A binder for this Rrf2 family protein from Lactococcus has to cover a long, mostly helical surface on which leucines and aromatic rings lie among charged and polar groups. The chemical problem is to bury the oily parts without stranding those groups away from water. The starting binder is a 75-residue miniprotein with two helices. Every structure and outcome here comes from a computed model of the interface, and none is measured.

Target sequence: MPLSSRFTIALHILSLLGTKDKEKMTSQLMAASIGVNPVVVRKVLGHLKTADIITVKRGQGGASIAKTPENITYFDVYRAVEVVPKAGLFNFHNNPNPACVVGKNIHAILDDDLAHAQETFESFLKTKTIAQLLDKTNQYIQD

Starting binder: DRERERERLERELERLLDEFFRALDELQEAFERVEEAENSGNDDDDFKAIDELVDAFEDFKEAYDDVYEILKKLQ

In silico complex, binder last:
């Protein structure tokens, strides 16, 4: 089962890093706020750093968002933490052999549904930015 | 024998196709819940709805992989 909680944990981390909190967040503080094990937070931070979504300063104990939040999509975050292949979410070149009558008909039916599902999912995540996430987070803090 | 094994795999394929289309329906429902959460103005539901969308998409991918593996055995 894929770990969709990594994606949600990553969004929580980015929301914490983008708040007006004057103190830098440690992985233990973030873990307490999110409600997960600090080891999981550190793994997600590593993925976000490798993807250049965050930077980590030595000796100051903090991470910060590395790019303009308007230029970081939810899809960028998803790819960073869910290990998506560069060829896309599905590999259409691995479609079943059409030599069987059942396989041929199923291939034709499934390809359209797969392409549509992938396009819809990617397009949705590409329309969401970390700037939008931070705007919502600031609204919650003011409430 | 070989014919019995092929018939078993074909019945398994039918079950897996049902699961695939059910997963596709659940994925569509997850998209609808995300749209409802955005339209409701209740931002607390956005994280939950998006997490459920990602889960539904990953389940849909897994259901496809299961169908693909059975089709490989039938060739």
């Amino acid at each position: 089962m894929p770990l969709s909680s990594r994606f949600t944990i990553a969004l929580h981390i980015l929301s914490l890093l983008g708040t007006k909190d004057k103190e830098k967040m440690t992985s233990q503080l973030m873990a307490a706020s999110i409600g997960v094990n600090p080891v999981v937070v550190r793994k997600v931070l590593g993925h976000l750093k490798t993807a250049d979504i965050i930077t980590v300063k030595r000796g100051q104990g903090g991470a910060s968002i590395a790019k303009t939040p308007e230029n970081i999509t939810y899809f960028d975050v998803y790819r960073a933490v869910e290990v998506v292949p560069k060829a896309g979410l599905f590999n259409f070149h691995n479609n079943p052999n059409p030599a069987c009558v059942v396989g041929k008909n199923i291939h034709a039916i499934l390809d359209d549904d797969l392409a549509h599902a992938q396009e819809t999912f990617e397009s949705f995540l590409k329309t969401k930015t970390i700037a939008q996430l931070l705007d919502k987070t600031n609204q919650y803090i003011q409430d | 024998d070989r014919e019995r094994e092929r018939e078993r795999l074909e019945r398994e394929l039918e079950r897996l196709l049902d699961e695939f289309f059910r997963a596709l329906d659940e994925l569509q429902e997850a998209f609808e819940r995300v749209e409802e959460a955005e339209n409701s103005g209740n931002d607390d539901d956005d994280f939950k709805a998006i997490d459920e969308l990602v889960d539904a998409f990953e389940d849909f991918k897994e259901a496809y992989d299961d169908v693909y593996e059975i089709l490989k055995k039938l060739q």

A script picks the swaps, and each design is made from, and compared with, the best design so far. Swapped residues belong to the binder, and their partners to the target.

The first design is F21M+V54I. F21 lies against target I109 and L110, and V54 against target F7, Y78 and F121. The pair is predicted to bind worse and is dropped. I54 keeps the same partners while M21 finds no lasting one, so losing the ring at 21 may be the cost.

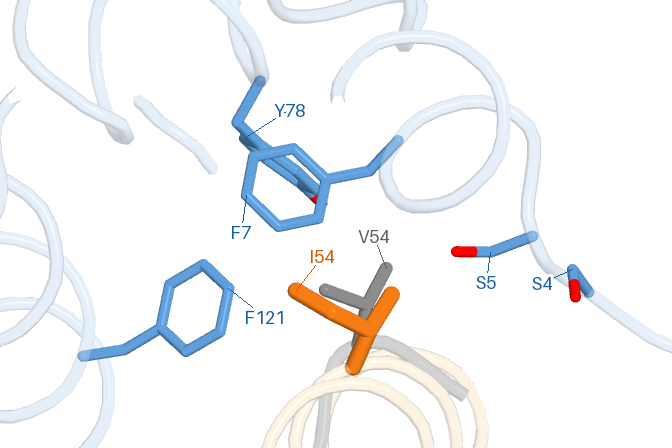
V54I near target F7, Y78 and F121, with the old side chain gray, the new one orange and target residues blue. Here and below, any dashes link polar atoms that lie close in one sampled model; the text counts only contacts that most of the models share.

In F31R+F47P+D55N, F31 starts on target T120, F121 and F124, F47 on target L11 and H12, and D55 has no regular partner. This design ranks worse, and the model cannot place it with confidence. A charge on an aromatic patch and a proline within a helix are both plausible causes.

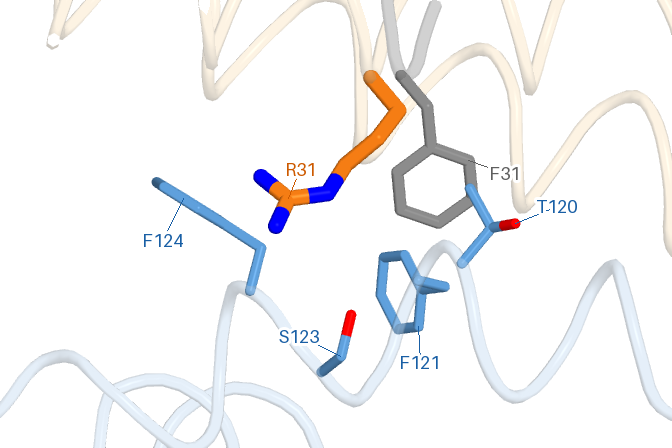
F31R beside target T120, F121 and F124.

D46T replaces a second-helix aspartate that forms a salt bridge with target K136. It is predicted to bind better and is carried forward. T46 makes no persistent contact, but binder D43 now pairs with K136 and hydrogen-bonds to target Y140. Removing one of several neighboring acids may let another settle into place.

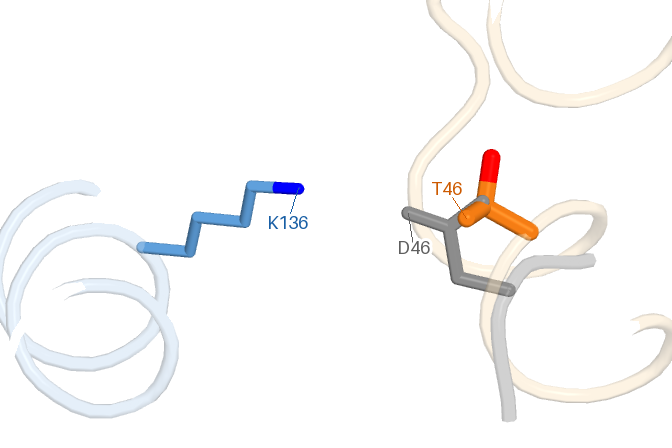
D46T and target K136.

F47L changes the ring that now rests on target T8, L11 and H12. The swap is predicted to be harmless, though it is not adopted. L47 only grazes target T8, L11 and Y74, which suggests that the ring's fuller contact is dispensable.

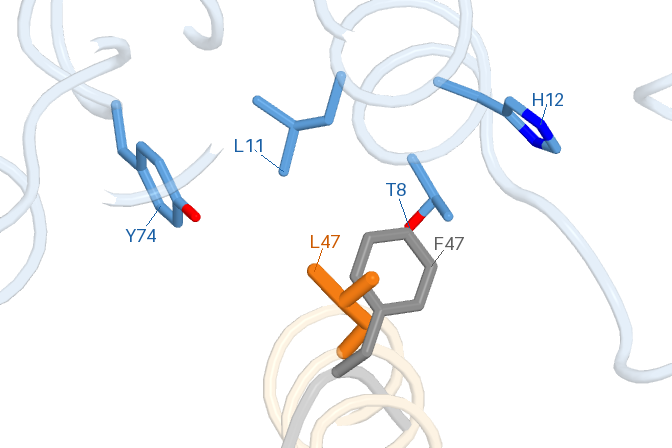
F47L among target T8, L11, H12 and Y74.

I50V takes one methyl group from a second-helix residue touching target F124. By the model, the result is far less likely to bind. V50 still reaches F124, so the contacts do not explain the size of the drop. The shorter side chain may leave a gap, and binder F57 also loses target Q118.

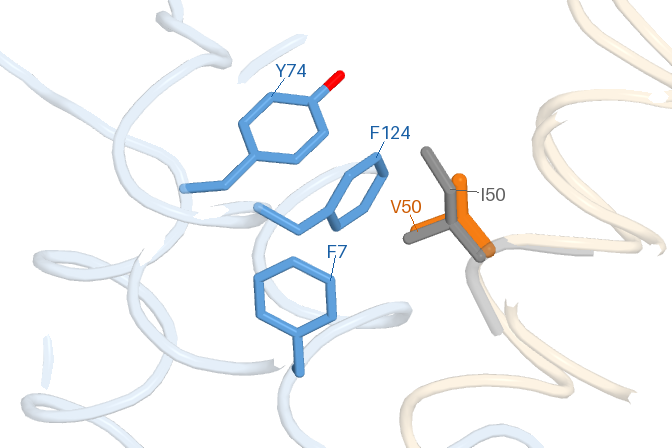
I50V with target F7, Y74 and F124.

L16D+F47L combines the swap at the ring over target T8, L11 and H12 with one at a first-helix leucine that has no regular partner. The ranking hardly moves, and neither is kept. D16 stays clear of the target and L47 just brushes target L11, so position 16 appears to tolerate a charge.

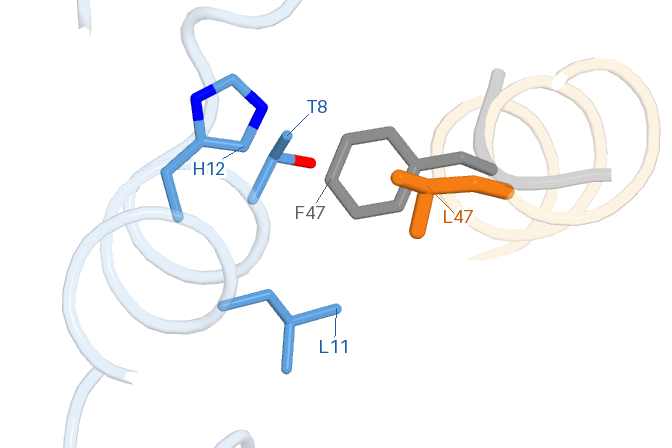
F47L facing target T8, L11 and H12.

D55Y+F60Y puts tyrosines where D55 skims target S5 and F60 sits on target L114 and A117. It is predicted to bind far worse, with no reliable placement on the target. A hydroxyl at 60 may fit poorly against those nonpolar partners, but the added bulk at 55 could equally be responsible.

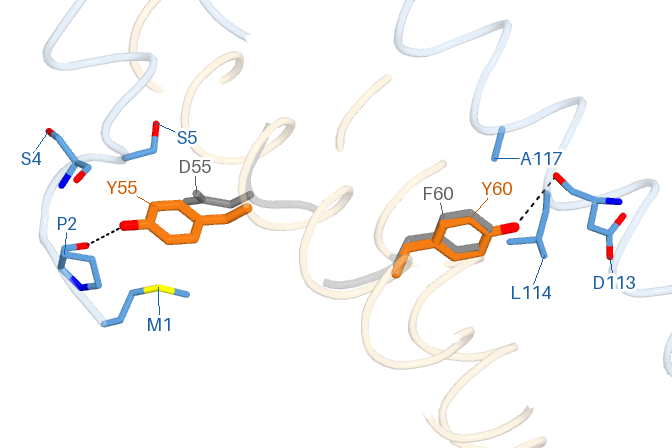
F60Y and D55Y, with target S4, S5, D113, L114 and A117.

F31L+K61V alters the ring on target T120, F121 and F124, along with a lysine that hydrogen-bonds to target Y78. This design ranks far worse. L31 holds only F124, and V61 touches target L89 but cannot make the hydrogen bond. Either loss could matter, as could valine's weak preference for helices.

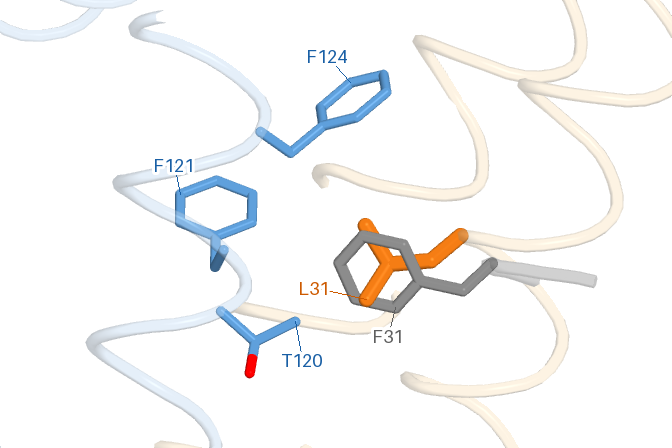
F31L next to target T120, F121 and F124.

The swaps in F21R+V34Y+F47T fall on residues touching target L110, target F124, and target T8, L11 and H12, respectively. The model finds binding much less likely. Y34 keeps F124 and adds a hydrogen bond to target K128, but R21 and T47 have no stable partners. Giving up two hydrophobic contacts probably outweighs the new bond.

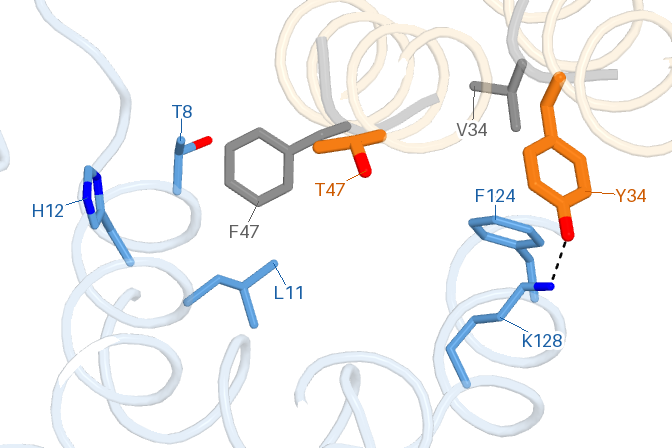
V34Y and F47T, with target T8, L11, H12, F124 and K128.

F31L+D55Q again changes the ring on target T120, F121 and F124, now with the aspartate at the edge of target S5. It ranks about level and is not carried forward. L31 touches only T120, and Q55 lightly meets target L3 and S5. Leucine can evidently serve at 31, which casts suspicion on K61V in the earlier pair without isolating it.

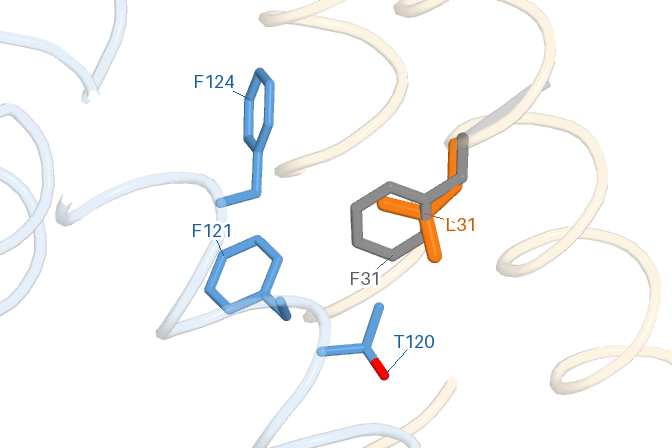
F31L in this design, with target T120, F121 and F124.

F57L+L71N+L74I runs along the second helix, where F57 contacts target Q118 and F121, L71 contacts target I106 and H107, and L74 grazes target C100. Together the swaps are predicted to be very harmful. L57 trades Q118 for target F90, N71 retains only I106, and I74 loses touch. A smaller residue at 57 and a polar one at 71 may both weaken the hydrophobic seam.

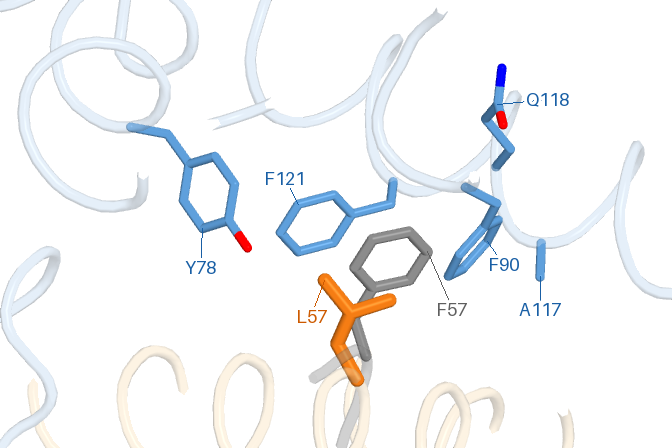
F57L amid target Y78, F90, A117, Q118 and F121.

Q75S changes the binder's last residue, which at this stage has no regular partner. Predicted binding is essentially unchanged, and glutamine stays. S75 meets target P98, but a small contact at a chain end probably counts for little.

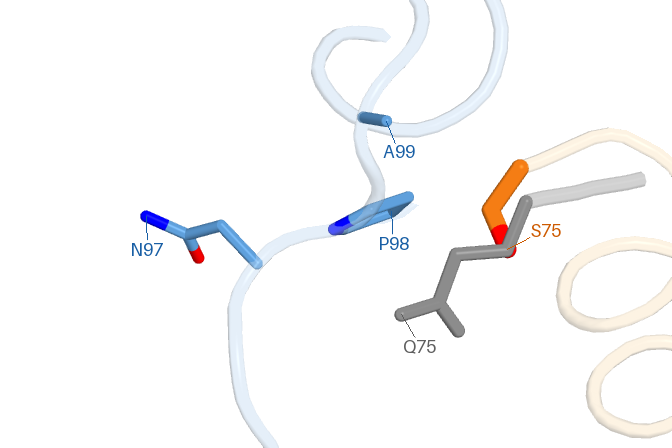
Q75S near target N97, P98 and A99.

L24A+E38G shortens two first-helix residues: L24 leans on target D113, and E38 forms a salt bridge with target K128. The design ranks far worse, and its position on the target is uncertain. Both side chains lose their reach, and glycine may also loosen the helix.

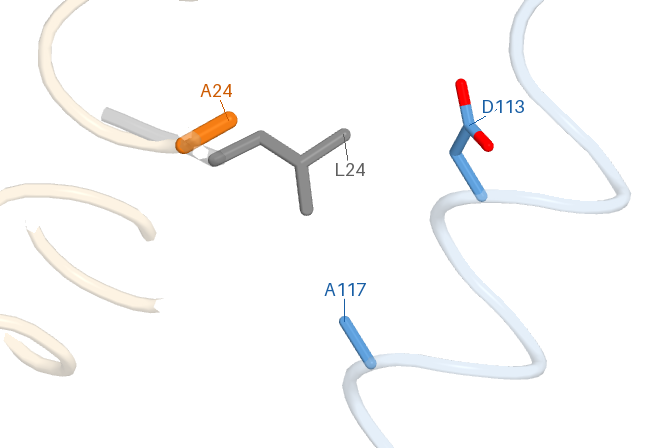
L24A, laid onto the earlier design's pose, with target D113 and A117.

E38Q+D51Q neutralizes the acid paired with target K128 and the one hydrogen-bonded to target S5 and T8. It is predicted to bind much worse. The binder shifts, leaving Q38 in faint contact with target F124 and K128, and Q51 with T8. These polar links may hold the helices in register, though their shares cannot be separated.

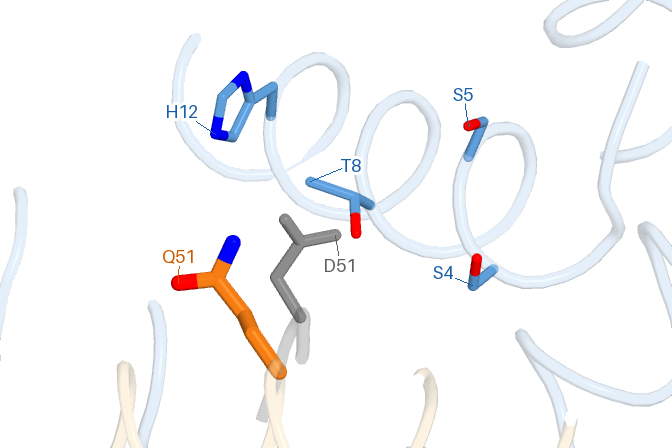
D51Q with target S4, S5, T8 and H12.

In D43F+F57W+Y64K, D43 starts out bonded to target K136 and Y140, F57 touches target Q118 and F121, and Y64 touches target F92 and L114. The combination is more likely to bind, by the model, and becomes the best design so far. W57 keeps both partners and adds target F90, F92 and A117. K64 retains the tyrosine's partners, while F43 only skims target H12 and T137. The broader ring at 57 is a plausible source of the gain, but it is not tested alone.

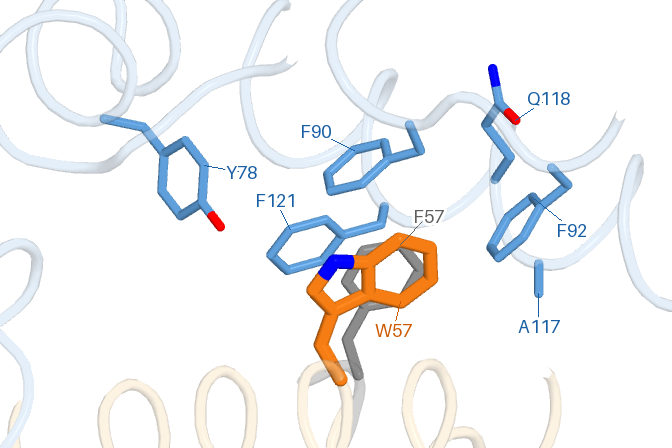
F57W among target F90, F92, A117, Q118 and F121.

I50L+D51E changes adjacent residues. I50 now contacts target F7, L11 and F124, and D51 touches target L3 and hydrogen-bonds to target S4, S5 and T8. The pair ranks better and is kept. L50 touches only F7, while E51 lies against S4 and bonds to T8. The thinner contacts do not explain the gain, although both new residues favor helices more than the old ones do.

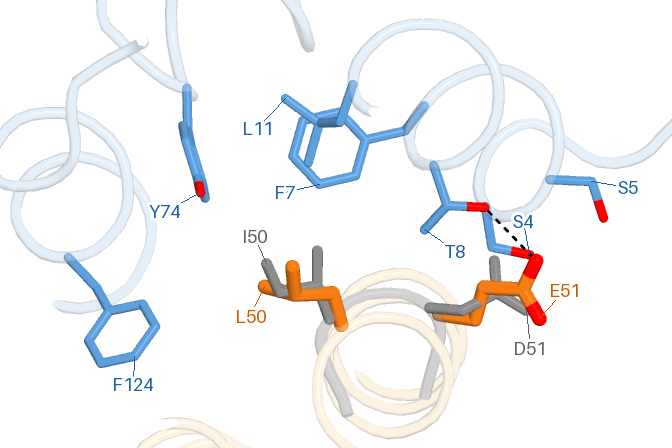
D51E and I50L, with target S4, S5, F7, T8, L11 and F124.

F21Y+Y68D involves the ring on target L110 and a tyrosine that covers target F92, H107, L110 and L114 and hydrogen-bonds to target D111. It is predicted to be helpful and is adopted. Y21 keeps L110 and adds a hydrogen bond to target D113. D68 scarcely reaches H107, but binder K64 gains L110 and a salt bridge with D111. The new polar links may more than repay the lost ring.

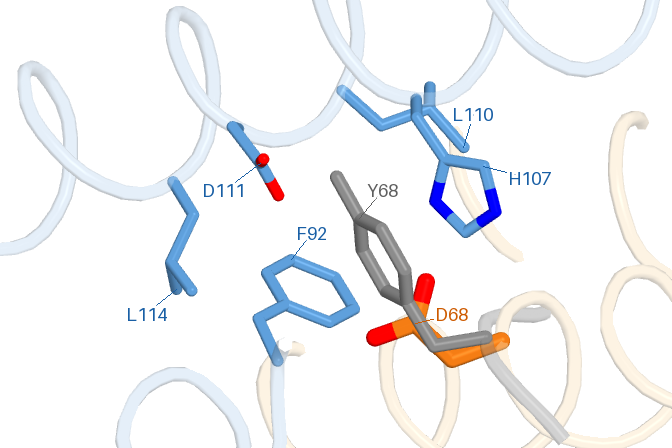
Y68D near target F92, H107, L110, D111 and L114.

That design is the best overall, carrying F21Y+D43F+D46T+I50L+D51E+F57W+Y64K+Y68D. It ranks far better than the start, and its interface is predicted with confidence.

Final binder: DRERERERLERELERLLDEFYRALDELQEAFERVEEAENSGNFDDTFKALEELVDAWEDFKEAKDDVDEILKKLQ

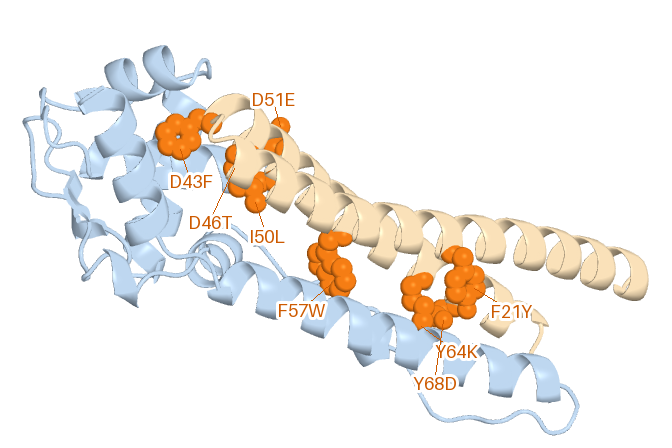
The final complex, with the target pale blue, the binder pale orange and the side chains that differ from the start as orange spheres.

The predictions favor a continuous hydrophobic seam. Binder L17, F20, F60, V67 and L71 line the target stretch from I106 to A117, while binder F31, V34, L53 and W57 cover the patch around target F121 and F124. Position 57 appears to suit a large aromatic, and 50 needs leucine or isoleucine. Positions 31 and 47 each accept leucine in place of phenylalanine.

Along the edges, the model favors side chains that match the target's polar groups: tyrosine at 21 for target D113, lysine at 64 for target D111, glutamate at 38 for target K128, and an acid at 51 for target T8. Most of these preferences are inferred from combined swaps. Only two effects are isolated, the predicted gain from D46T and the large predicted loss from I50V. Besides valine at 50, the predictions caution against charged or polar replacements for the seam's hydrophobic residues, proline or glycine within the helices, and removing the acids at 38 and 51 together.